# Mutating a minibinder against a bacterial acetyltransferase

The target was a bacterial ribosomal protein N-acetylase, or possibly one domain of it. Its binding site combined strands and loops near the N-terminus with a neighbouring helical surface.

Target sequence: MIETSIVDITFVKGVGIQLIVLETSRLILRHAALTDVEFILTLLNTPGFIENIGDRGVRDLCHAQTYLIDGPISSYQQNGFGLYVVELKSSGESIGLSGLVKRLVLDAPDLGYAFLPGFWGKGYAVESAQAVVCHSKDLSISRILGIVSPGNTASIKVLEKVGMAFDTTMVWEEDNSEVLLYRLT

Starting binder, 66 residues: MFILRAKDPEVRRKLYKVHAELMRRMAEEGGDEEAIFRELLRKYGLRAPEVDPDDENKVYPLTPLN

Modelled complex:
């Protein structure tokens, strides 16, 4: 008889239900939850999110709640992966999103990340993305793509540091923009 | 409330469904989040342990599997 829990559970007063997916030296990656509506509203309107993920038209807290339910929370249920909220262990602050995105126009998930500007240049994007790539093996995901605008040198460096290589340039059919396709091999 | 880490892939898949359903119900109806969470865990064949509300940071075992 197995008597110990197959889930590590900590009871913390005042905190809603949280599902931790990954942990790194400095970061926790967890499922997004409804308590994230203010963070989501702020993040989704930053240049980093718009450039790496796309403008979702989220302009108030009601929109942010709908984004959470229909976006990452739906993705976890449907695909077993999605964009995770990145928390800094030292402060408990939510600082970004990092994870995998399933897009109908691509034949494999792509790596997505976006961080609040105050947390750029500290290696958090690479650290979280490396953990996501490692986690993808536990999910039996054999192929991961990366989509990036040609001028986004910071995001390109993240993709390269996690072991992705340039594959091709392509036209994004929805807006005819040129994007670079990277591939993890 | 609970902070959950799932090591087992099958349990992880079930928890993802529980969490998604919990979030949808909280958004649509509100209510007692912990009570709904425990209900949904049972629906998916999982159990939250009994917790001592006065021992706020007690950690239950990670991976008991032999």
């Amino acid at each position: 008889m197995i008597e110990t829990s197959i889930v590590d559970i900590t009871f913390v007063k005042g905190v809603g239900i949280q599902l931790i997916v990954l942990e790194t030296s400095r970061l926790i990656l967890r499922h997004a939850a409804l308590t994230d509506v203010e963070f989501i509203l702020t993040l989704l309107n930053t240049p980093g999110f718009i450039e790496n993920i796309g403008d979702r038209g989220v302009r108030d807290l009601c929109h942010a709640q709908t984004y959470l339910i229909d976006g990452p929370i739906s993705s976890y249920q449907q695909n077993g992966f999605g964009l995770y909220v990145v928390e800094l262990k030292s402060s408990g602050e939510s600082i970004g999103l990092s994870g995998l995105v399933k897009r109908l126009v691509l034949d494999a998930p792509d790596l997505g990340y976006a961080f609040l500007p105050g947390f750029w240049g500290k290696g958090y994007a690479v650290e979280s993305a490396q953990a996501v790539v490692c986690h993808s093996k536990d999910l039996s995901i054999s192929r991961i793509l990366g989509i990036v605008s040609p001028g986004n040198t910071a995001s390109i460096k993240v993709l390269e540091k996690v072991g992705m290589a340039f594959d091709t340039t392509m036209v994004w059919e929805e807006d005819n923009s040129e994007v670079l396709l990277y591939r993890l091999t | 409330m609970f902070i959950l880490r799932a090591k087992d892939p099958e349990v992880r898949r079930k928890l993802y469904k529980v969490h998604a359903e919990l979030m949808r119900r909280m958004a649509e109806e509100g209510g007692d989040e912990e009570a709904i969470f425990r209900e949904l865990l049972r629906k998916y064949g999982l159990r939250a342990p009994e917790v001592d509300p006065d021992d706020e940071n007690k950690v239950y075992p990670l991976t008991p599997l032999n």

The binder's N-terminal strand began by pairing with the target backbone at T10, Q18 and I20, while its first helix lay across target L19, A33, I73 and Q77. All structures and binding effects here were calculated, and only experiments could confirm them. Each round mutated the current lead, the best binder up to that point.

## Round 1: A20I+D52N

With A20I+D52N, predicted binding was much weaker, and the starting design stayed. Binder A20 had rested against target Q77, while D52 only grazed target F11. Branched isoleucine may have crowded the helix contact, but the mutant had no reliable pose to check this against.

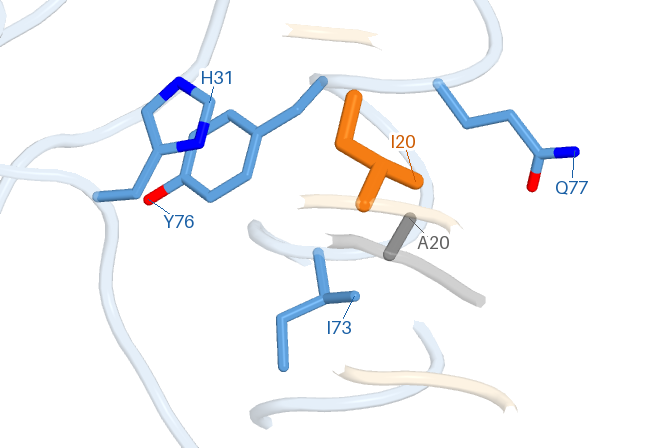
A20I near target H31, I73, Y76 and Q77, with the old side chain gray, the new one orange and target residues blue. These views use one predicted model apiece and draw its polar contacts as dashes; only those that persist from model to model count as bonds in the text.

## Round 2: I3V+M23Q+L62F

I3V+M23Q+L62F came out about level in the prediction and was not kept. The shorter valine preserved the binder's contacts with target T10, V12 and I20. Glutamine still lay against target A33 and I73, trading methionine's packing on target L34 for a hydrogen bond to its backbone. Phenylalanine reached target V7 and I9, without any net benefit.

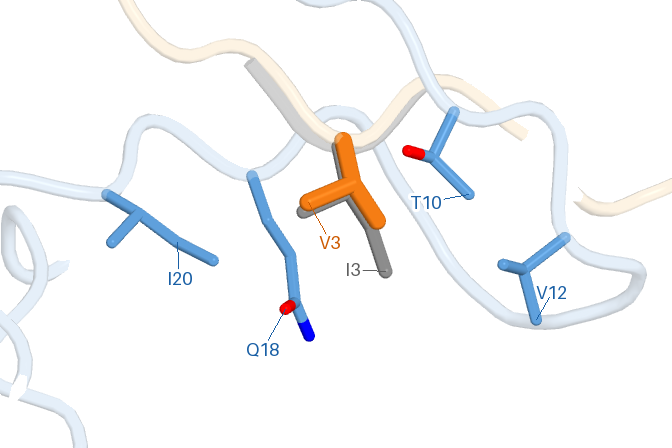
I3V beside target T10, V12, Q18 and I20.

## Round 3: F2M+L4M+L62M

Predicted binding was essentially unchanged by F2M+L4M+L62M, so the current lead stood. Binder positions 2 and 4 switched their backbone hydrogen bonds from target Q18 and I20 to F11 and I9, and M62 touched target V7. The binder's strand apparently had two comparable ways to pair.

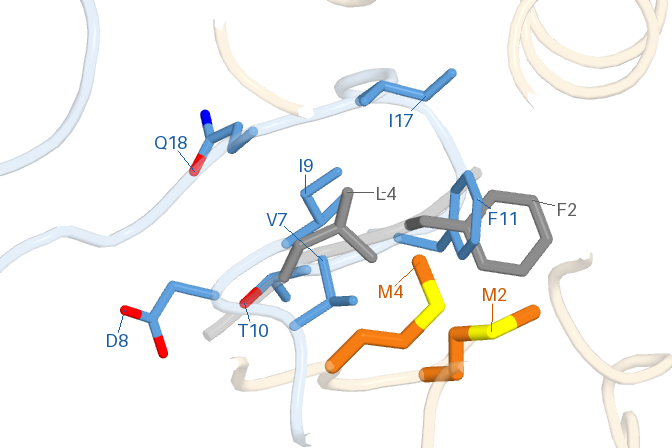
L4M and F2M near target I9, F11, I17 and Q18.

## Round 4: A20D+L62N

A20D+L62N was expected to reduce affinity sharply and was discarded. No trustworthy pose emerged. Binder L62 had been peripheral, so suspicion fell on A20D, which put a charge where a methyl group had met target Q77.

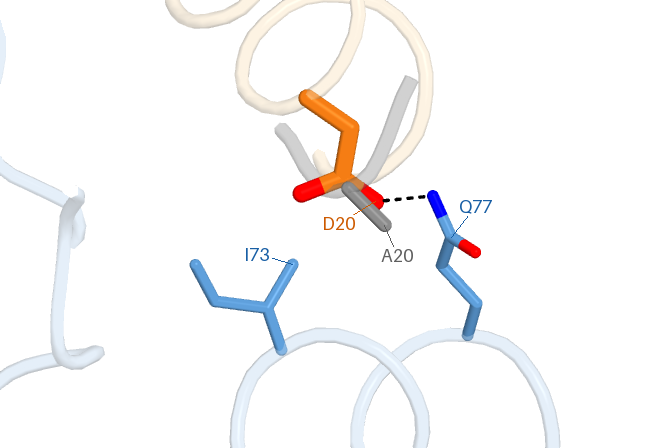
A20D beside target I73 and Q77.

## Round 5: H19F+E29S+Y44H

H19F+E29S+Y44H came out ahead in the prediction and became the current lead. Binder H19 had contacted target L19 and A33; phenylalanine kept both and added target H31. A nonpolar ring plausibly suited this largely hydrophobic patch better. Binder positions 29 and 44 made no stable target contact before or after, although indirect effects remained possible.

The pose also shifted. Binder R5 and K7 gained contact with target I6, and the binder's strand now ran along target I9 and F11.

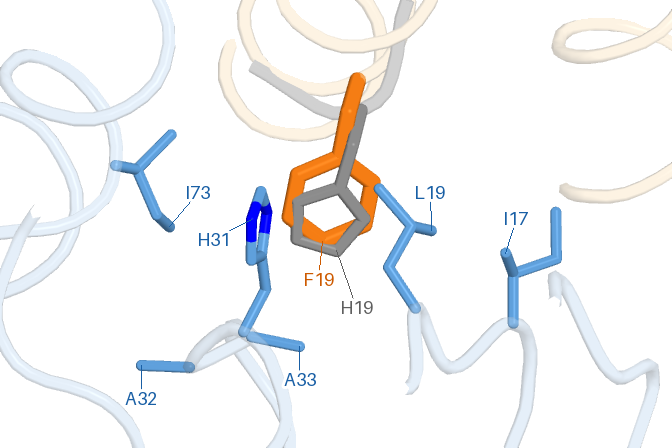
H19F among target I17, L19, H31, A32, A33 and I73.

## Round 6: R5Y+Y16M+A20S

R5Y+Y16M+A20S fell far behind in the prediction and was dropped. Binder Y16 had spanned target V7, L19, H31, Y76 and G80, whereas methionine kept only H31. Tyrosine at position 5 gave up a salt bridge to target D8 and settled on target I20 and V21 as the pose moved. Serine added a hydrogen bond to target Q77, which evidently could not offset the losses.

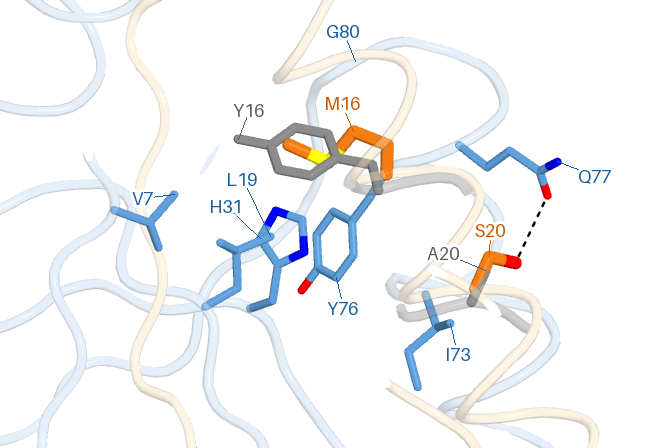
Y16M and A20S near target L19, H31, Y76, Q77 and G80.

## Round 7: L15Y+L22I

Predicted binding was far weaker for L15Y+L22I, which was set aside. Binder L15 had touched both target I9 and L19, but tyrosine met only I9. Position 22 brushed target I17 either way. Binder L4 also lost target F11, suggesting that the change at position 15 had disturbed the nearby strand.

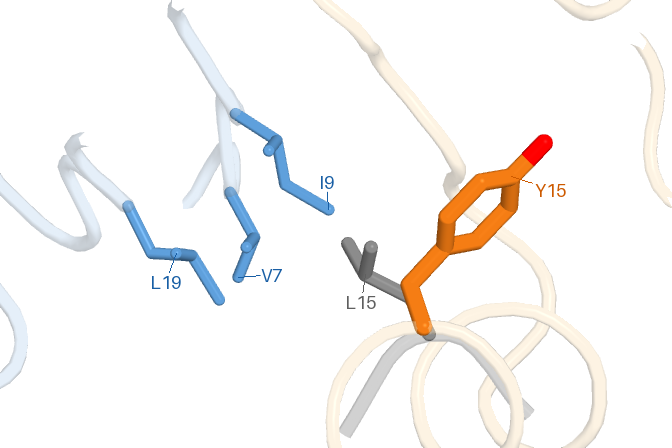
L15Y near target V7, I9 and L19.

## Round 8: L15R+F37L

L15R+F37L was expected to reduce affinity greatly, leaving the current lead in place. Arginine brought a charge to the binder position facing target I9 and L19, and leucine removed a ring that had covered target I9, F11 and I17. Either could have spoiled this hydrophobic contact, and no dependable pose was available to distinguish them.

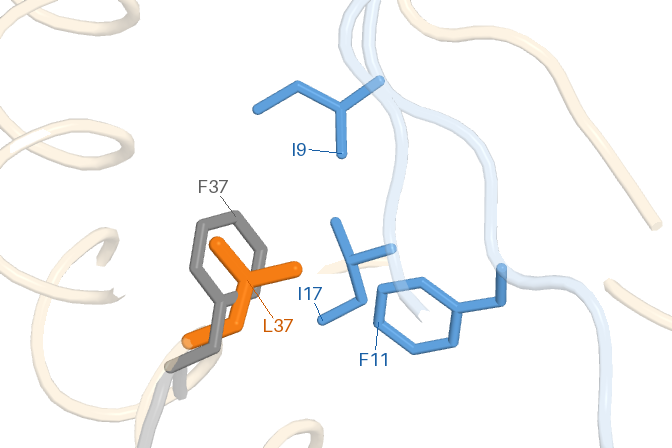
F37L near target I9, F11 and I17.

## Round 9: L4E+R12H+M23W

The prediction put L4E+R12H+M23W far behind, and it went no further. Glutamate lost binder L4's packing on target I9 and F11 and its backbone bond to I9. Histidine lost all of binder R12's contacts, including a salt bridge to target E3. Tryptophan retained target A33, L34 and I73, so the first two mutations looked the likelier causes, although the whole pose moved.

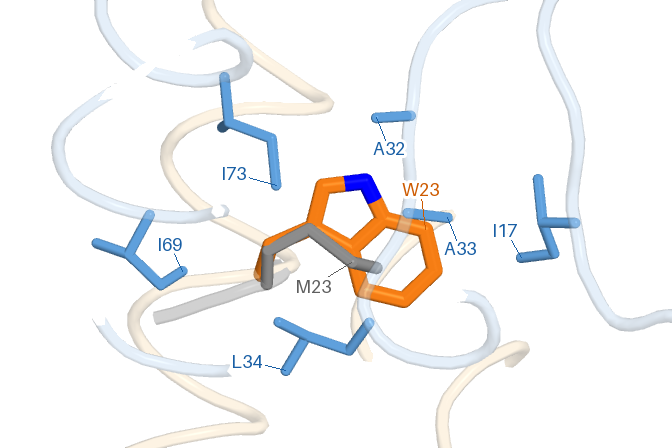
M23W near target A33, L34, I69 and I73.

## Round 10: R5L+L62Y

R5L+L62Y made predicted binding much weaker and was rejected. Binder R5 had packed against target I6 and formed a salt bridge with target D8; leucine held no lasting contact. Tyrosine gained packing on target V7 and I9, but the pose shifted and the binder lost other contacts along that segment. The salt bridge may have helped hold the strand there.

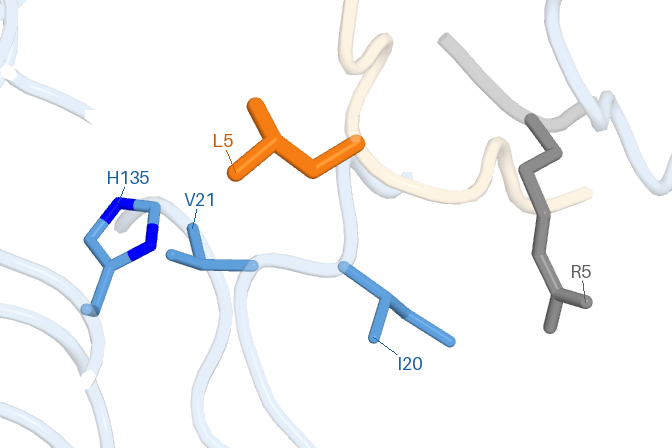
R5L near target I20, V21 and H135, with the old binder laid onto the new pose.

## Round 11: F2R+L4P

F2R+L4P was expected to enhance affinity, and it became the current lead. Binder F2 had leaned on target F11. Arginine instead lay along target Q18 and I20, hydrogen-bonded to Q18 and formed a salt bridge with target E87, despite the like charge of target R30 nearby.

Proline, which has no backbone NH, gave up binder L4's pairing with target I9 and only grazed target I20. The pose shifted, binder R5 left target D8, and binder M1 paired with target G16 and Q18. Proline may have discouraged one strand pairing while arginine stabilized the other, but neither was tested alone.

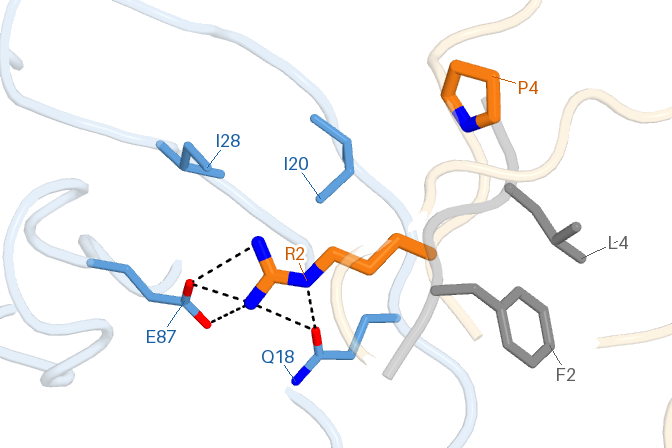
F2R and L4P near target Q18, I20, I28 and E87, with the old binder laid onto the new pose.

## Round 12: F19L+A27N

With F19L+A27N, the binder came out far behind in the prediction, so neither mutation was kept. Binder F19 had by now been surrounded by target I17, L19, H31, A32, A33 and I73, while A27 touched target Q65 and made a backbone hydrogen bond to target S5. Leucine may have underfilled the pocket, though no credible pose was found.

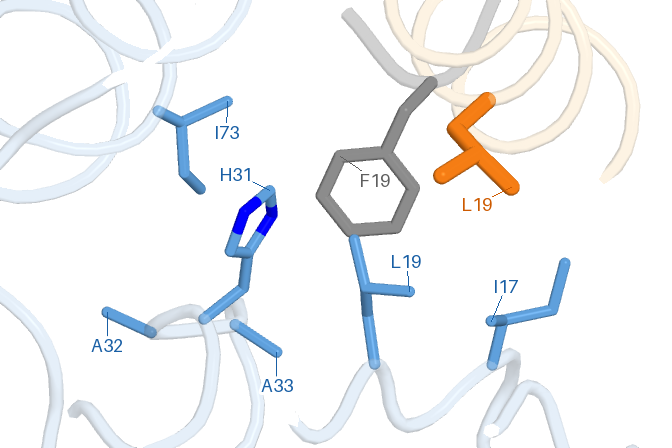
F19L among target I17, L19, H31, A32, A33 and I73.

## Round 13: R2H+L15M

Predicted binding dropped steeply with R2H+L15M, and the current lead remained. Histidine, shorter and mostly uncharged, lost binder R2's interactions with target Q18 and E87 and merely skimmed target I9 and T10. In the shifted pose, methionine touched target I9 instead of L19.

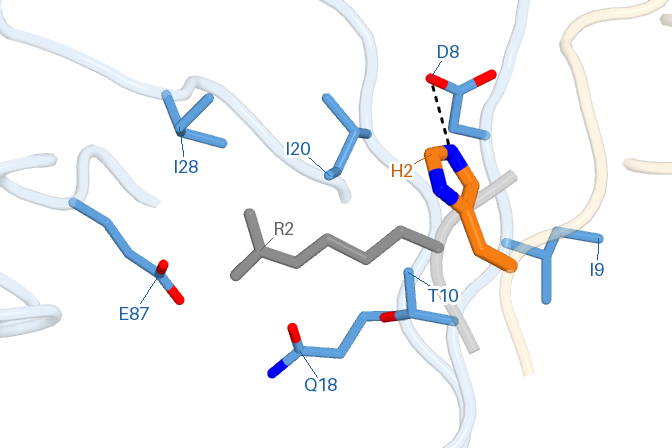
R2H near target I9, T10, Q18, I20 and E87.

## Round 14: F19L+A27G

F19L+A27G was expected to reduce affinity severely and was not carried forward. Again there was no reliable pose. Sharing F19L with round 12 pointed to the lost ring, but both rounds also replaced binder A27, and glycine could have loosened the helix beside target Q65.

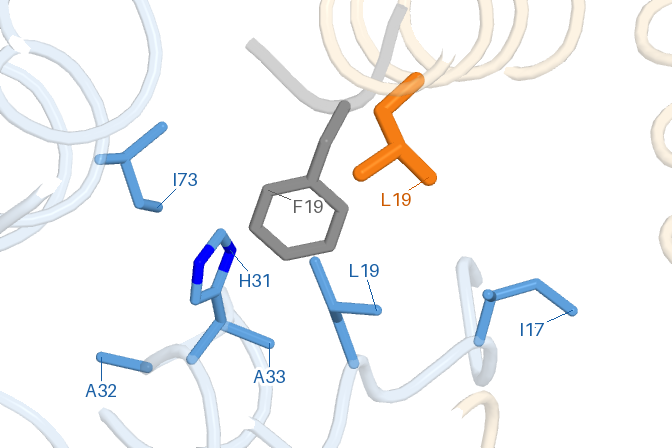
F19L in the pocket lined by target I17, L19, H31, A32, A33 and I73.

## Round 15: R2Y+E33S

For R2Y+E33S, predicted binding was much weaker, and the current lead was retained. Tyrosine lost the interactions with target Q18 and E87, while serine lost binder E33's packing on target I17 and hydrogen bond to its backbone. As the pose moved, binder M1 also came away from target G16 and Q18, suggesting that these side chains had supported the strand pairing.

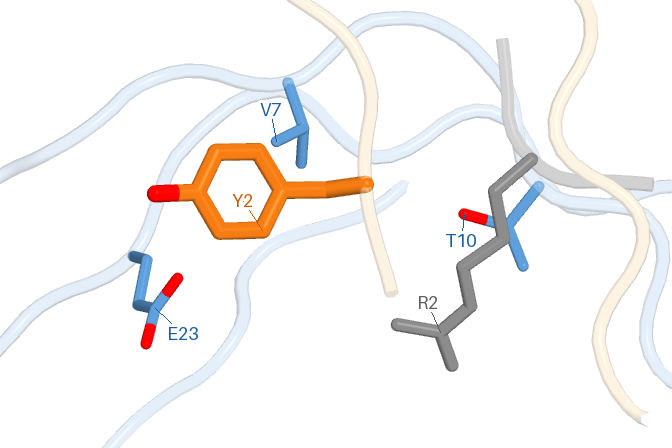
R2Y near target V7, T10 and E23, with the old binder laid onto the new pose.

## What the predictions favor

The best design came from round 11 and carried F2R+L4P+H19F+E29S+Y44H. Its predicted binding was far stronger than the starting design's, and its interface was modelled with confidence.

Final binder: MRIPRAKDPEVRRKLYKVFAELMRRMAESGGDEEAIFRELLRKHGLRAPEVDPDDENKVYPLTPLN

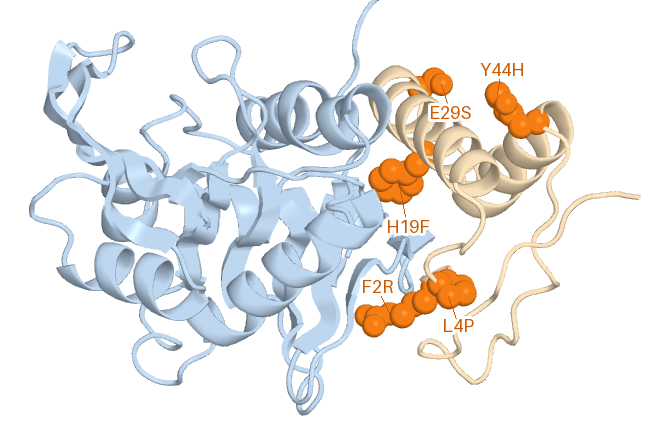
The final complex, with the target pale blue, the binder pale orange and side chains that differ from the start as orange spheres.

The predictions favored a binder strand paired through M1, I3 and R5 with target G16, Q18 and I20. Alongside proline at binder position 4, they favored a long, positive side chain at position 2, reaching target E87.

On the first helix, they favored phenylalanine at binder position 19 in the pocket around target L19 and A33, tyrosine at 16 across target H31 and Y76, and leucine at 15 against target L19. Alanines at 20 and 27 faced target Q77 and Q65. Binder M23 covered target L34 and I73, though glutamine appeared tolerable, while binder L22, E33 and F37 enclosed target I17.

The predictions argued against replacing binder R2, L15, A20 or A27, losing the rings at 16, 19 or 37, or shortening E33. Extra packing at position 62 brought no evident reward. Because every round combined mutations, each of these preferences remained an inference.